# Designing a minibinder for bacterial tryptophan–tRNA ligase

The target is a bacterial tryptophan–tRNA ligase, shown as this sequence: MSKSDPNQKSFITLLDEPKQLEKKIKSAVTDSEGIVRYDKENKPGIANLLTIYSVLGNISIAELEQKYEGKGYGEFKGDLANVVIEALKPIQDRYYELIESDELDRILDEGAEKAKTAQQTKC

The starting binder is: SVAEKVLKKIYKIVKKILAAIIKLIDGGDTDEEEAKKVKKKIDKGNEELDEEVAKKAAEAAKEEEEED

Everything said here about structure and binding comes from computational predictions, not from measurements.

## Trial 1: I22V and D29N

We begin with I22V and D29N in the binder, and predicted affinity is essentially unchanged. Valine settles against the target's K24, which isoleucine only grazes, while asparagine gives up the salt bridge to the target's K40. Either that bridge matters little or the two effects cancel. The starting binder remains our working design.

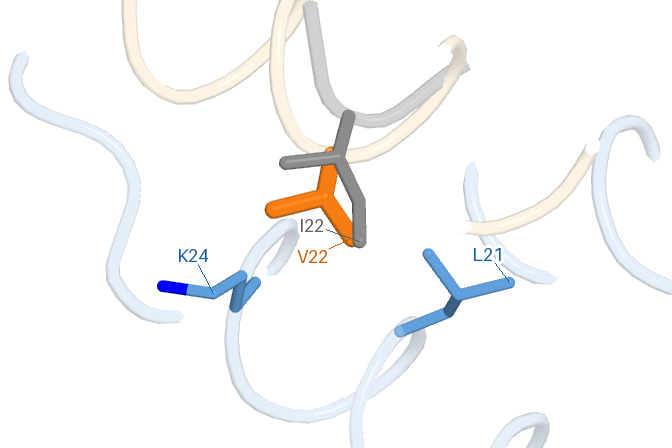
I22V beside the target's L21 and K24, with the old side chain gray, the new one orange and target residues blue. Dashes in these pictures mark polar contacts in a single prediction; a bond that most other predictions lack is treated as absent in the text.

## Trial 2: L18E, I21A and K39I

Together, L18E, I21A and K39I are predicted to weaken binding. Glutamate 18 leaves the target's E17 and L88 for L15 and a hydrogen bond to Q92, bringing its charge near the like-charged D16. Alanine 21 loses nearly all the packing on the target's L21, V84 and L88, though isoleucine 39 adds V55 to L56. Repulsion and lost hydrophobic contact are both plausible causes, and we discard the set.

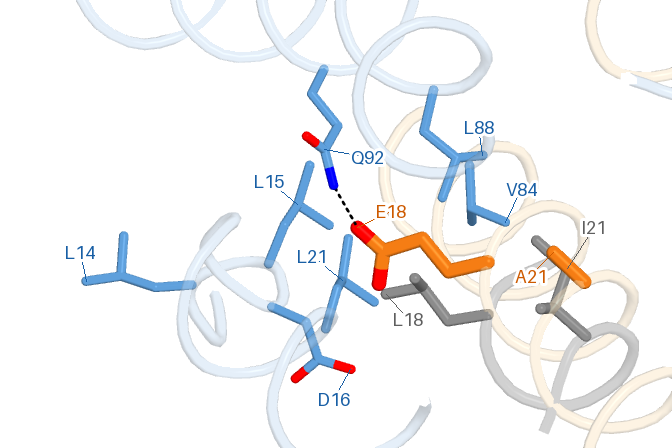
L18E and I21A among the target's D16, L21, V84, L88 and Q92.

## Trial 3: K39R and E65Q

With K39R and E65Q, the design ranks about the same. Lysine 39 rests on the target's L56, whereas arginine lies on V55 and hydrogen bonds to its backbone and to N58. Position 65 has little target contact either way. Extra hydrogen bonds need not pay, perhaps because water already satisfies these groups. Neither substitution is kept.

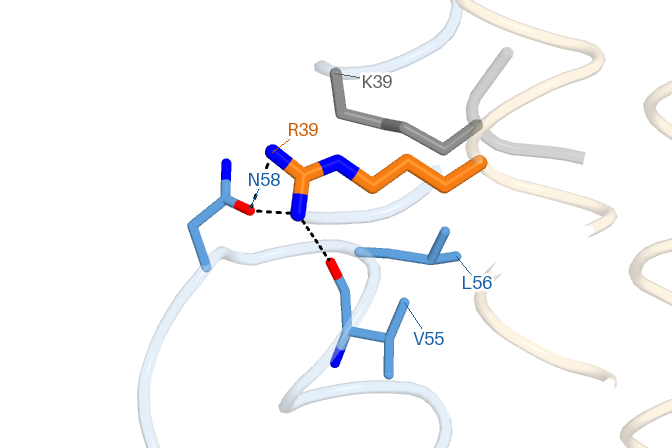
K39R near the target's V55, L56 and N58.

## Trial 4: A3M and L7A

The pair A3M and L7A is predicted to be harmless, but no improvement. Shortening residue 7 loses the target's I99 and L104, leaving only Y95. Meanwhile, residue 3 moves from the target's L104 to L98 and D102. The longer methionine may make up for the missing leucine. The working design stays as it is.

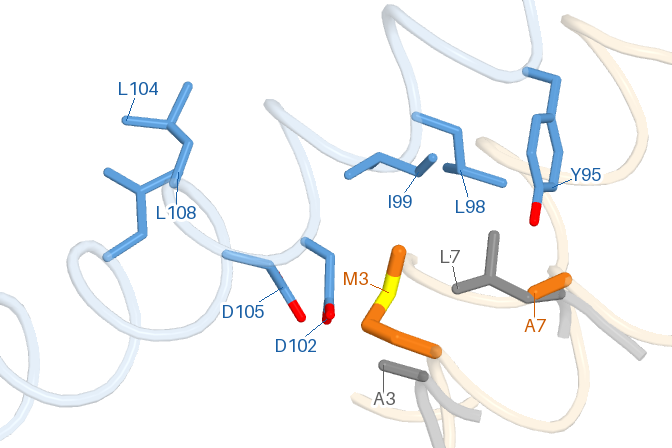
L7A and A3M facing the target's Y95, L98, I99, D102 and L104.

## Trial 5: L18V, L49A and K56V

Next come L18V, L49A and K56V, which are predicted to strengthen binding. Valine 18 keeps the target's E17 and exchanges L88 for L21. Alanine 49 largely releases the target's R94. At 56, a lysine that skims the target's L108 becomes a valine packed on L98, a natural hydrophobic match. We cannot divide the credit, and all three enter the working design.

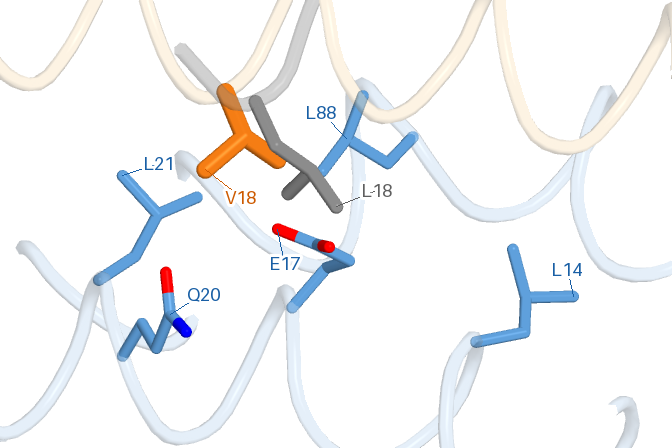
L18V beside the target's E17, L21 and L88.

## Trial 6: A3I and V18S

Adding A3I and V18S gives a design that ranks higher. Alanine 3 by now has no lasting contact, while isoleucine reaches the target's D102. Serine 18 trades packing on the target's E17 and L21 for a hydrogen bond to E17; a small hydroxyl group plausibly suits that acidic neighbor. The binder's I13 also gains contact with the target's I91. Both substitutions are carried forward.

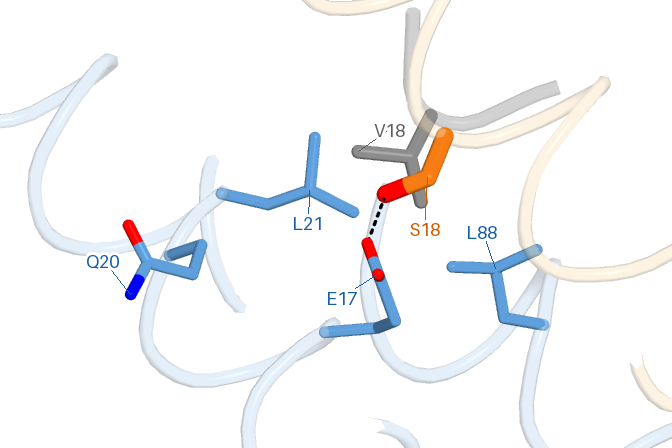
V18S near the target's E17, Q20 and L21.

## Trial 7: L24I and N46W

Predicted affinity is lower with L24I and N46W. Residue 24 keeps its packing on the target's I52 and its backbone hydrogen bond to N48. Tryptophan 46 retains the target's I91, adding P90 and a hydrogen bond to the backbone of A87. Elsewhere, the binder's K15 loses a salt bridge to the target's E17. The local contacts do not explain the decline, and we drop both.

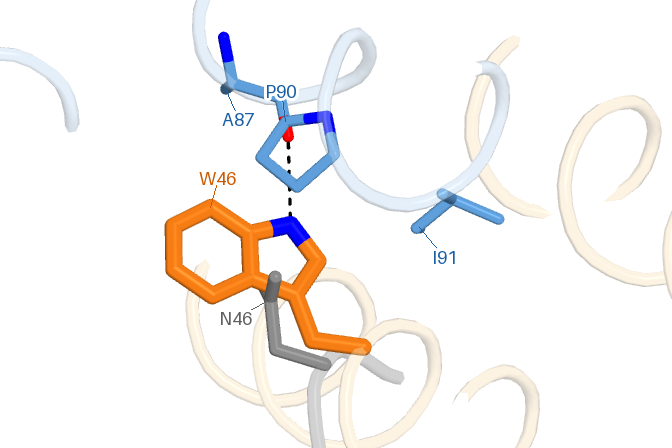
N46W against the target's A87, P90 and I91.

## Trial 8: L7A, I10R and I42L

Combining L7A, I10R and I42L is predicted to weaken binding sharply. Alanine 7 keeps the target's Y95 but loses L98 and I99. Arginine 10 still lies on Y95, and leucine 42 on the target's A87. Both binder contacts with the target's E17 through K15's charge and S18's hydroxyl disappear. L7A is tolerated in trial 4, so suspicion falls on putting a charge at 10, or on shrinking 7 without methionine nearby. Nothing is retained.

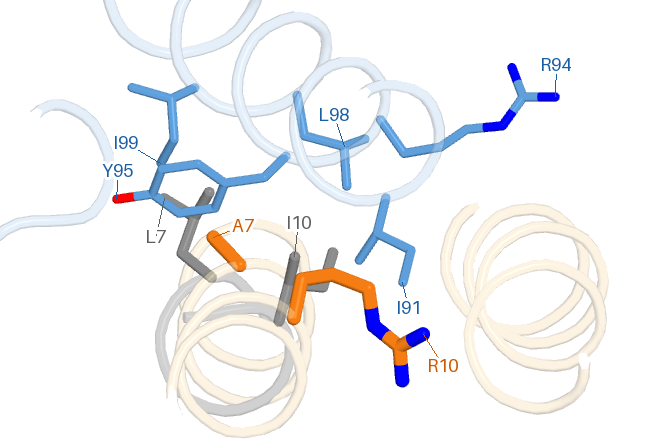
I10R and L7A opposite the target's R94, Y95, L98 and I99.

## Trial 9: I3W, I13Y and D50E

The binder carrying I3W, I13Y and D50E ranks lower. Tryptophan 3 spreads from the target's D102 onto S101 and D105, a polar surface that may offer a large ring little reward. Tyrosine 13 loses isoleucine's contact with the target's I91, and glutamate 50 fails to keep aspartate's salt bridge to R94. With no single cause isolated, we return to the working design.

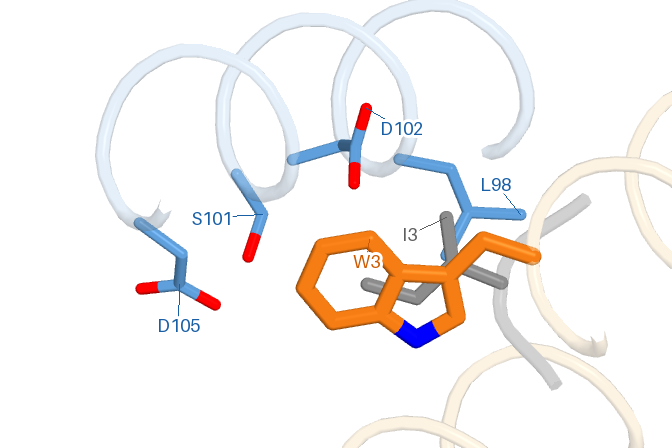
I3W over the target's S101, D102 and D105.

## Trial 10: L7E, V14R and E32D

Now we try L7E, V14R and E32D, and the result is predicted to bind worse. Glutamate 7 touches the target's L14 and Y95 but abandons L98 and I99. Arginine 14 leaves the target's L14, forming a salt bridge to E17 and hydrogen bonds to Q92 and the L88 backbone. Residue 32 stays marginal. The cost of partly burying two charges may outweigh the new bonds, and the set is dropped.

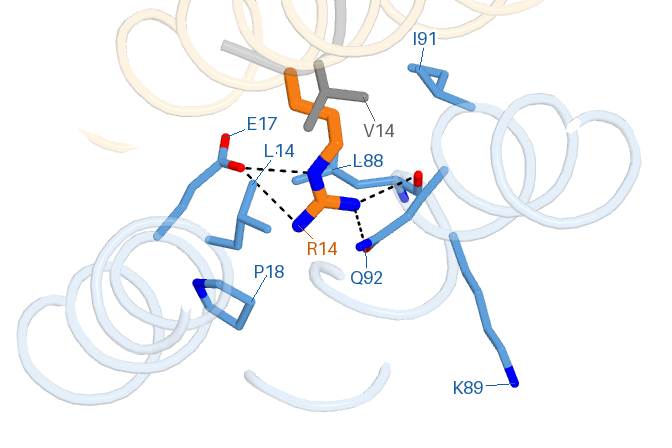
V14R among the target's L14, E17, L88, I91 and Q92.

## Trial 11: I10D, V14M and I22Y

For I10D, V14M and I22Y, predicted affinity is far lower. Aspartate 10 loses isoleucine's packing on the target's Y95 and only brushes its surroundings. Methionine 14 keeps valine's partners on the target, L14, I91 and Q92, while tyrosine 22 adds Q20 to L21 and K24. Position 10 is the likeliest culprit, since both trials placing a charge there fare very poorly. We keep none of these.

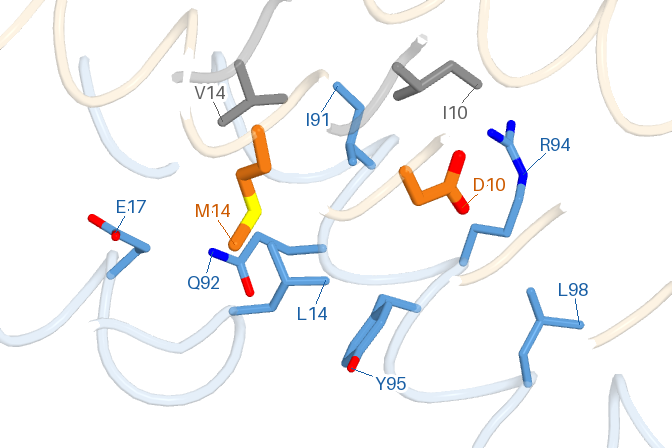
V14M and I10D near the target's L14, I91, Q92 and Y95.

## Trial 12: I25K, D29R and D50L

The substitutions I25K, D29R and D50L are predicted to be very harmful. The binder's residue 25 loses its packing on the target's I25, lying instead against K24 and A28. Arginine 29 only grazes the target's N48, and leucine 50 gives up the R94 salt bridge. Two new positive charges near the target's K24 and K40, together with lost hydrophobic contact, may explain the fall. The working design is unchanged.

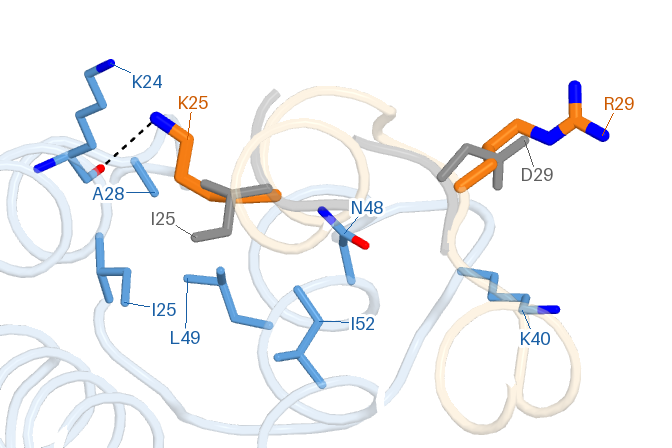
I25K and D29R around the target's K24, I25, A28, K40 and N48.

## Trial 13: G28Q and V53F

With G28Q and V53F, the design is predicted to bind worse. Loop residue 28 hardly meets the target in either form. Phenylalanine 53 adds the target's Y95 to R94 and L98, but the binder's I13, V14 and T30 each lose a contact. The ring may nudge the binder out of place, or the loop may need glycine's flexibility. Both are set aside.

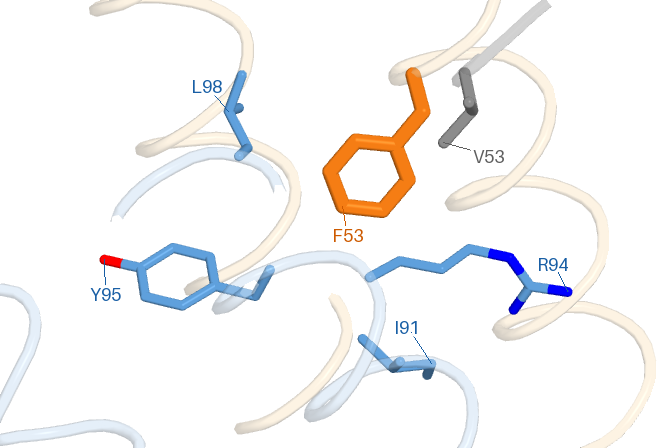
V53F against the target's R94, Y95 and L98.

## Trial 14: V6A and V14Y

V6A with V14Y is predicted to be helpful. Alanine 6 mostly withdraws from the target's L98. Tyrosine 14 keeps the target's L14 and I91, gives up Q92, and reaches E17, P18 and L88. A broad, uncharged ring seems to cover this largely hydrophobic patch well, though V6A may also contribute. Both join the working design.

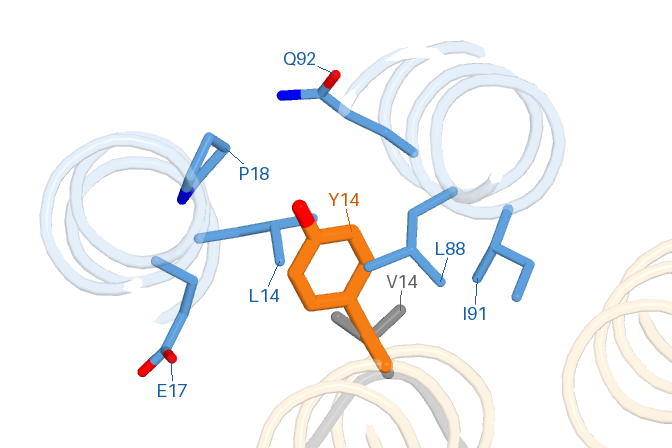
V14Y among the target's L14, E17, P18, L88 and I91.

## Trial 15: K15H, I21L and K39M

Predicted affinity holds roughly steady after K15H, I21L and K39M. Histidine 15 still packs on the target's E17 and adds a hydrogen bond to it. Leucine 21 keeps the target's L21 but loses V84, and methionine 39 keeps L56 but loses V55. These small exchanges may simply balance, and none is adopted.

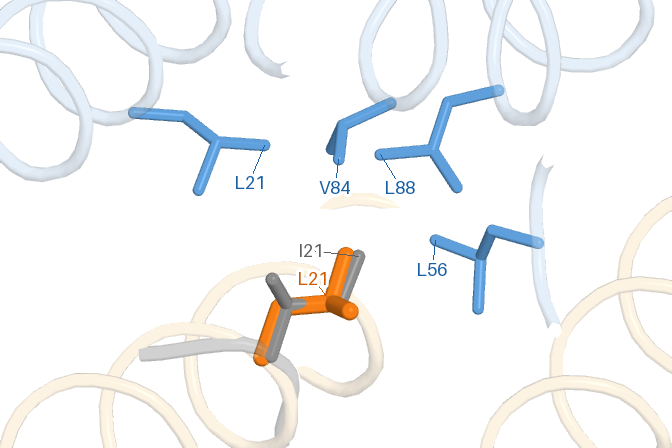
I21L beside the target's L21, V84 and L88.

## Trial 16: N46I, D50N and A57K

Introducing N46I, D50N and A57K is predicted to strengthen binding. Isoleucine 46 meets the same target residues as asparagine, P90 and I91, with better-matched hydrophobic chemistry. Asparagine 50 surrenders the salt bridge to the target's R94, so that bridge is evidently dispensable here. Lysine 57 forms a new one with the target's E97, where alanine has no steady contact. All three are kept, their separate contributions unknown.

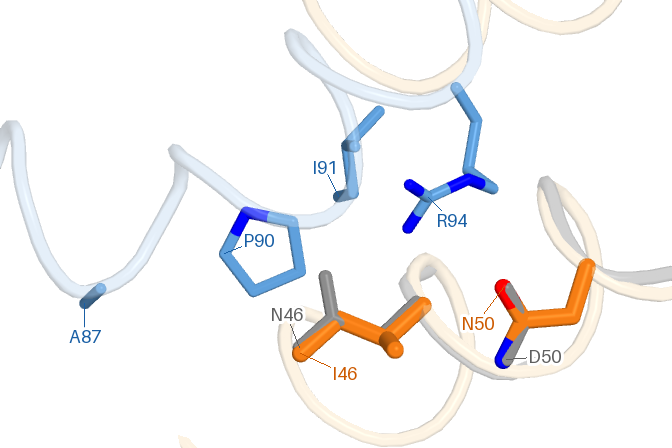
N46I and D50N facing the target's P90, I91 and R94.

## The resulting design

The best design overall is: SVIEKALKKIYKIYKKISAAIIKLIDGGDTDEEEAKKVKKKIDKGIEEANEEVAKVKAEAAKEEEEED

It carries A3I, V6A, V14Y, L18S, N46I, L49A, D50N, K56V and A57K. It ranks far higher than the start, and its interface is predicted with confidence.

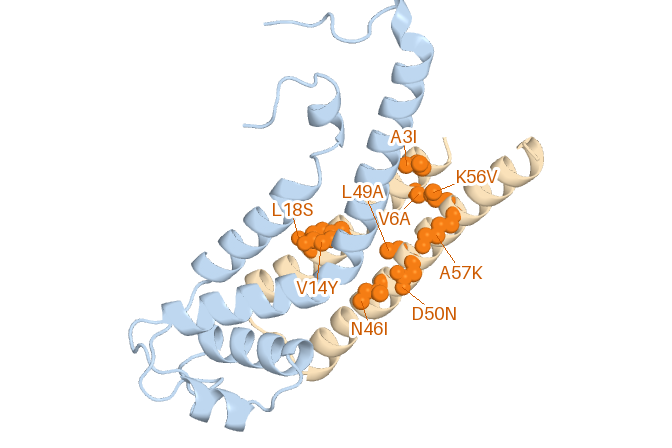
The final complex, with the target pale blue, the binder pale orange and the substituted side chains as orange spheres.

## What this target wants

The predictions favor a hydrophobic stripe along the binder's first helix. L7 and I10 cover the target's Y95, with L7 reaching L98 and I99. An aromatic residue at 14 spans the target's L14, P18, L88 and I91, and the binder's I17, I21 and I25 continue onto the target's L88, L21 and I25, respectively. Binder residues 24, 25 and 30 hydrogen bond through their backbones to the target's N48.

On the second helix, they favor medium-sized hydrophobic side chains at 42, 46, 53 and 56, facing the target's A87, P90, I91 and L98. Polar groups fit at the margins: binder S18 near the target's E17, D26 at K24, and K57 at E97. Position 39 tolerates lysine, arginine or methionine.

They disfavor charges at 7, 10, 14 and 25, glutamate at 18, alanine at 21, and large rings at 3, 13, 22, 46 and 53. Every trial changes several residues, so these warnings are inferences from combinations. Throughout, matching a side chain's size and polarity to its site looks more useful than simply adding contacts.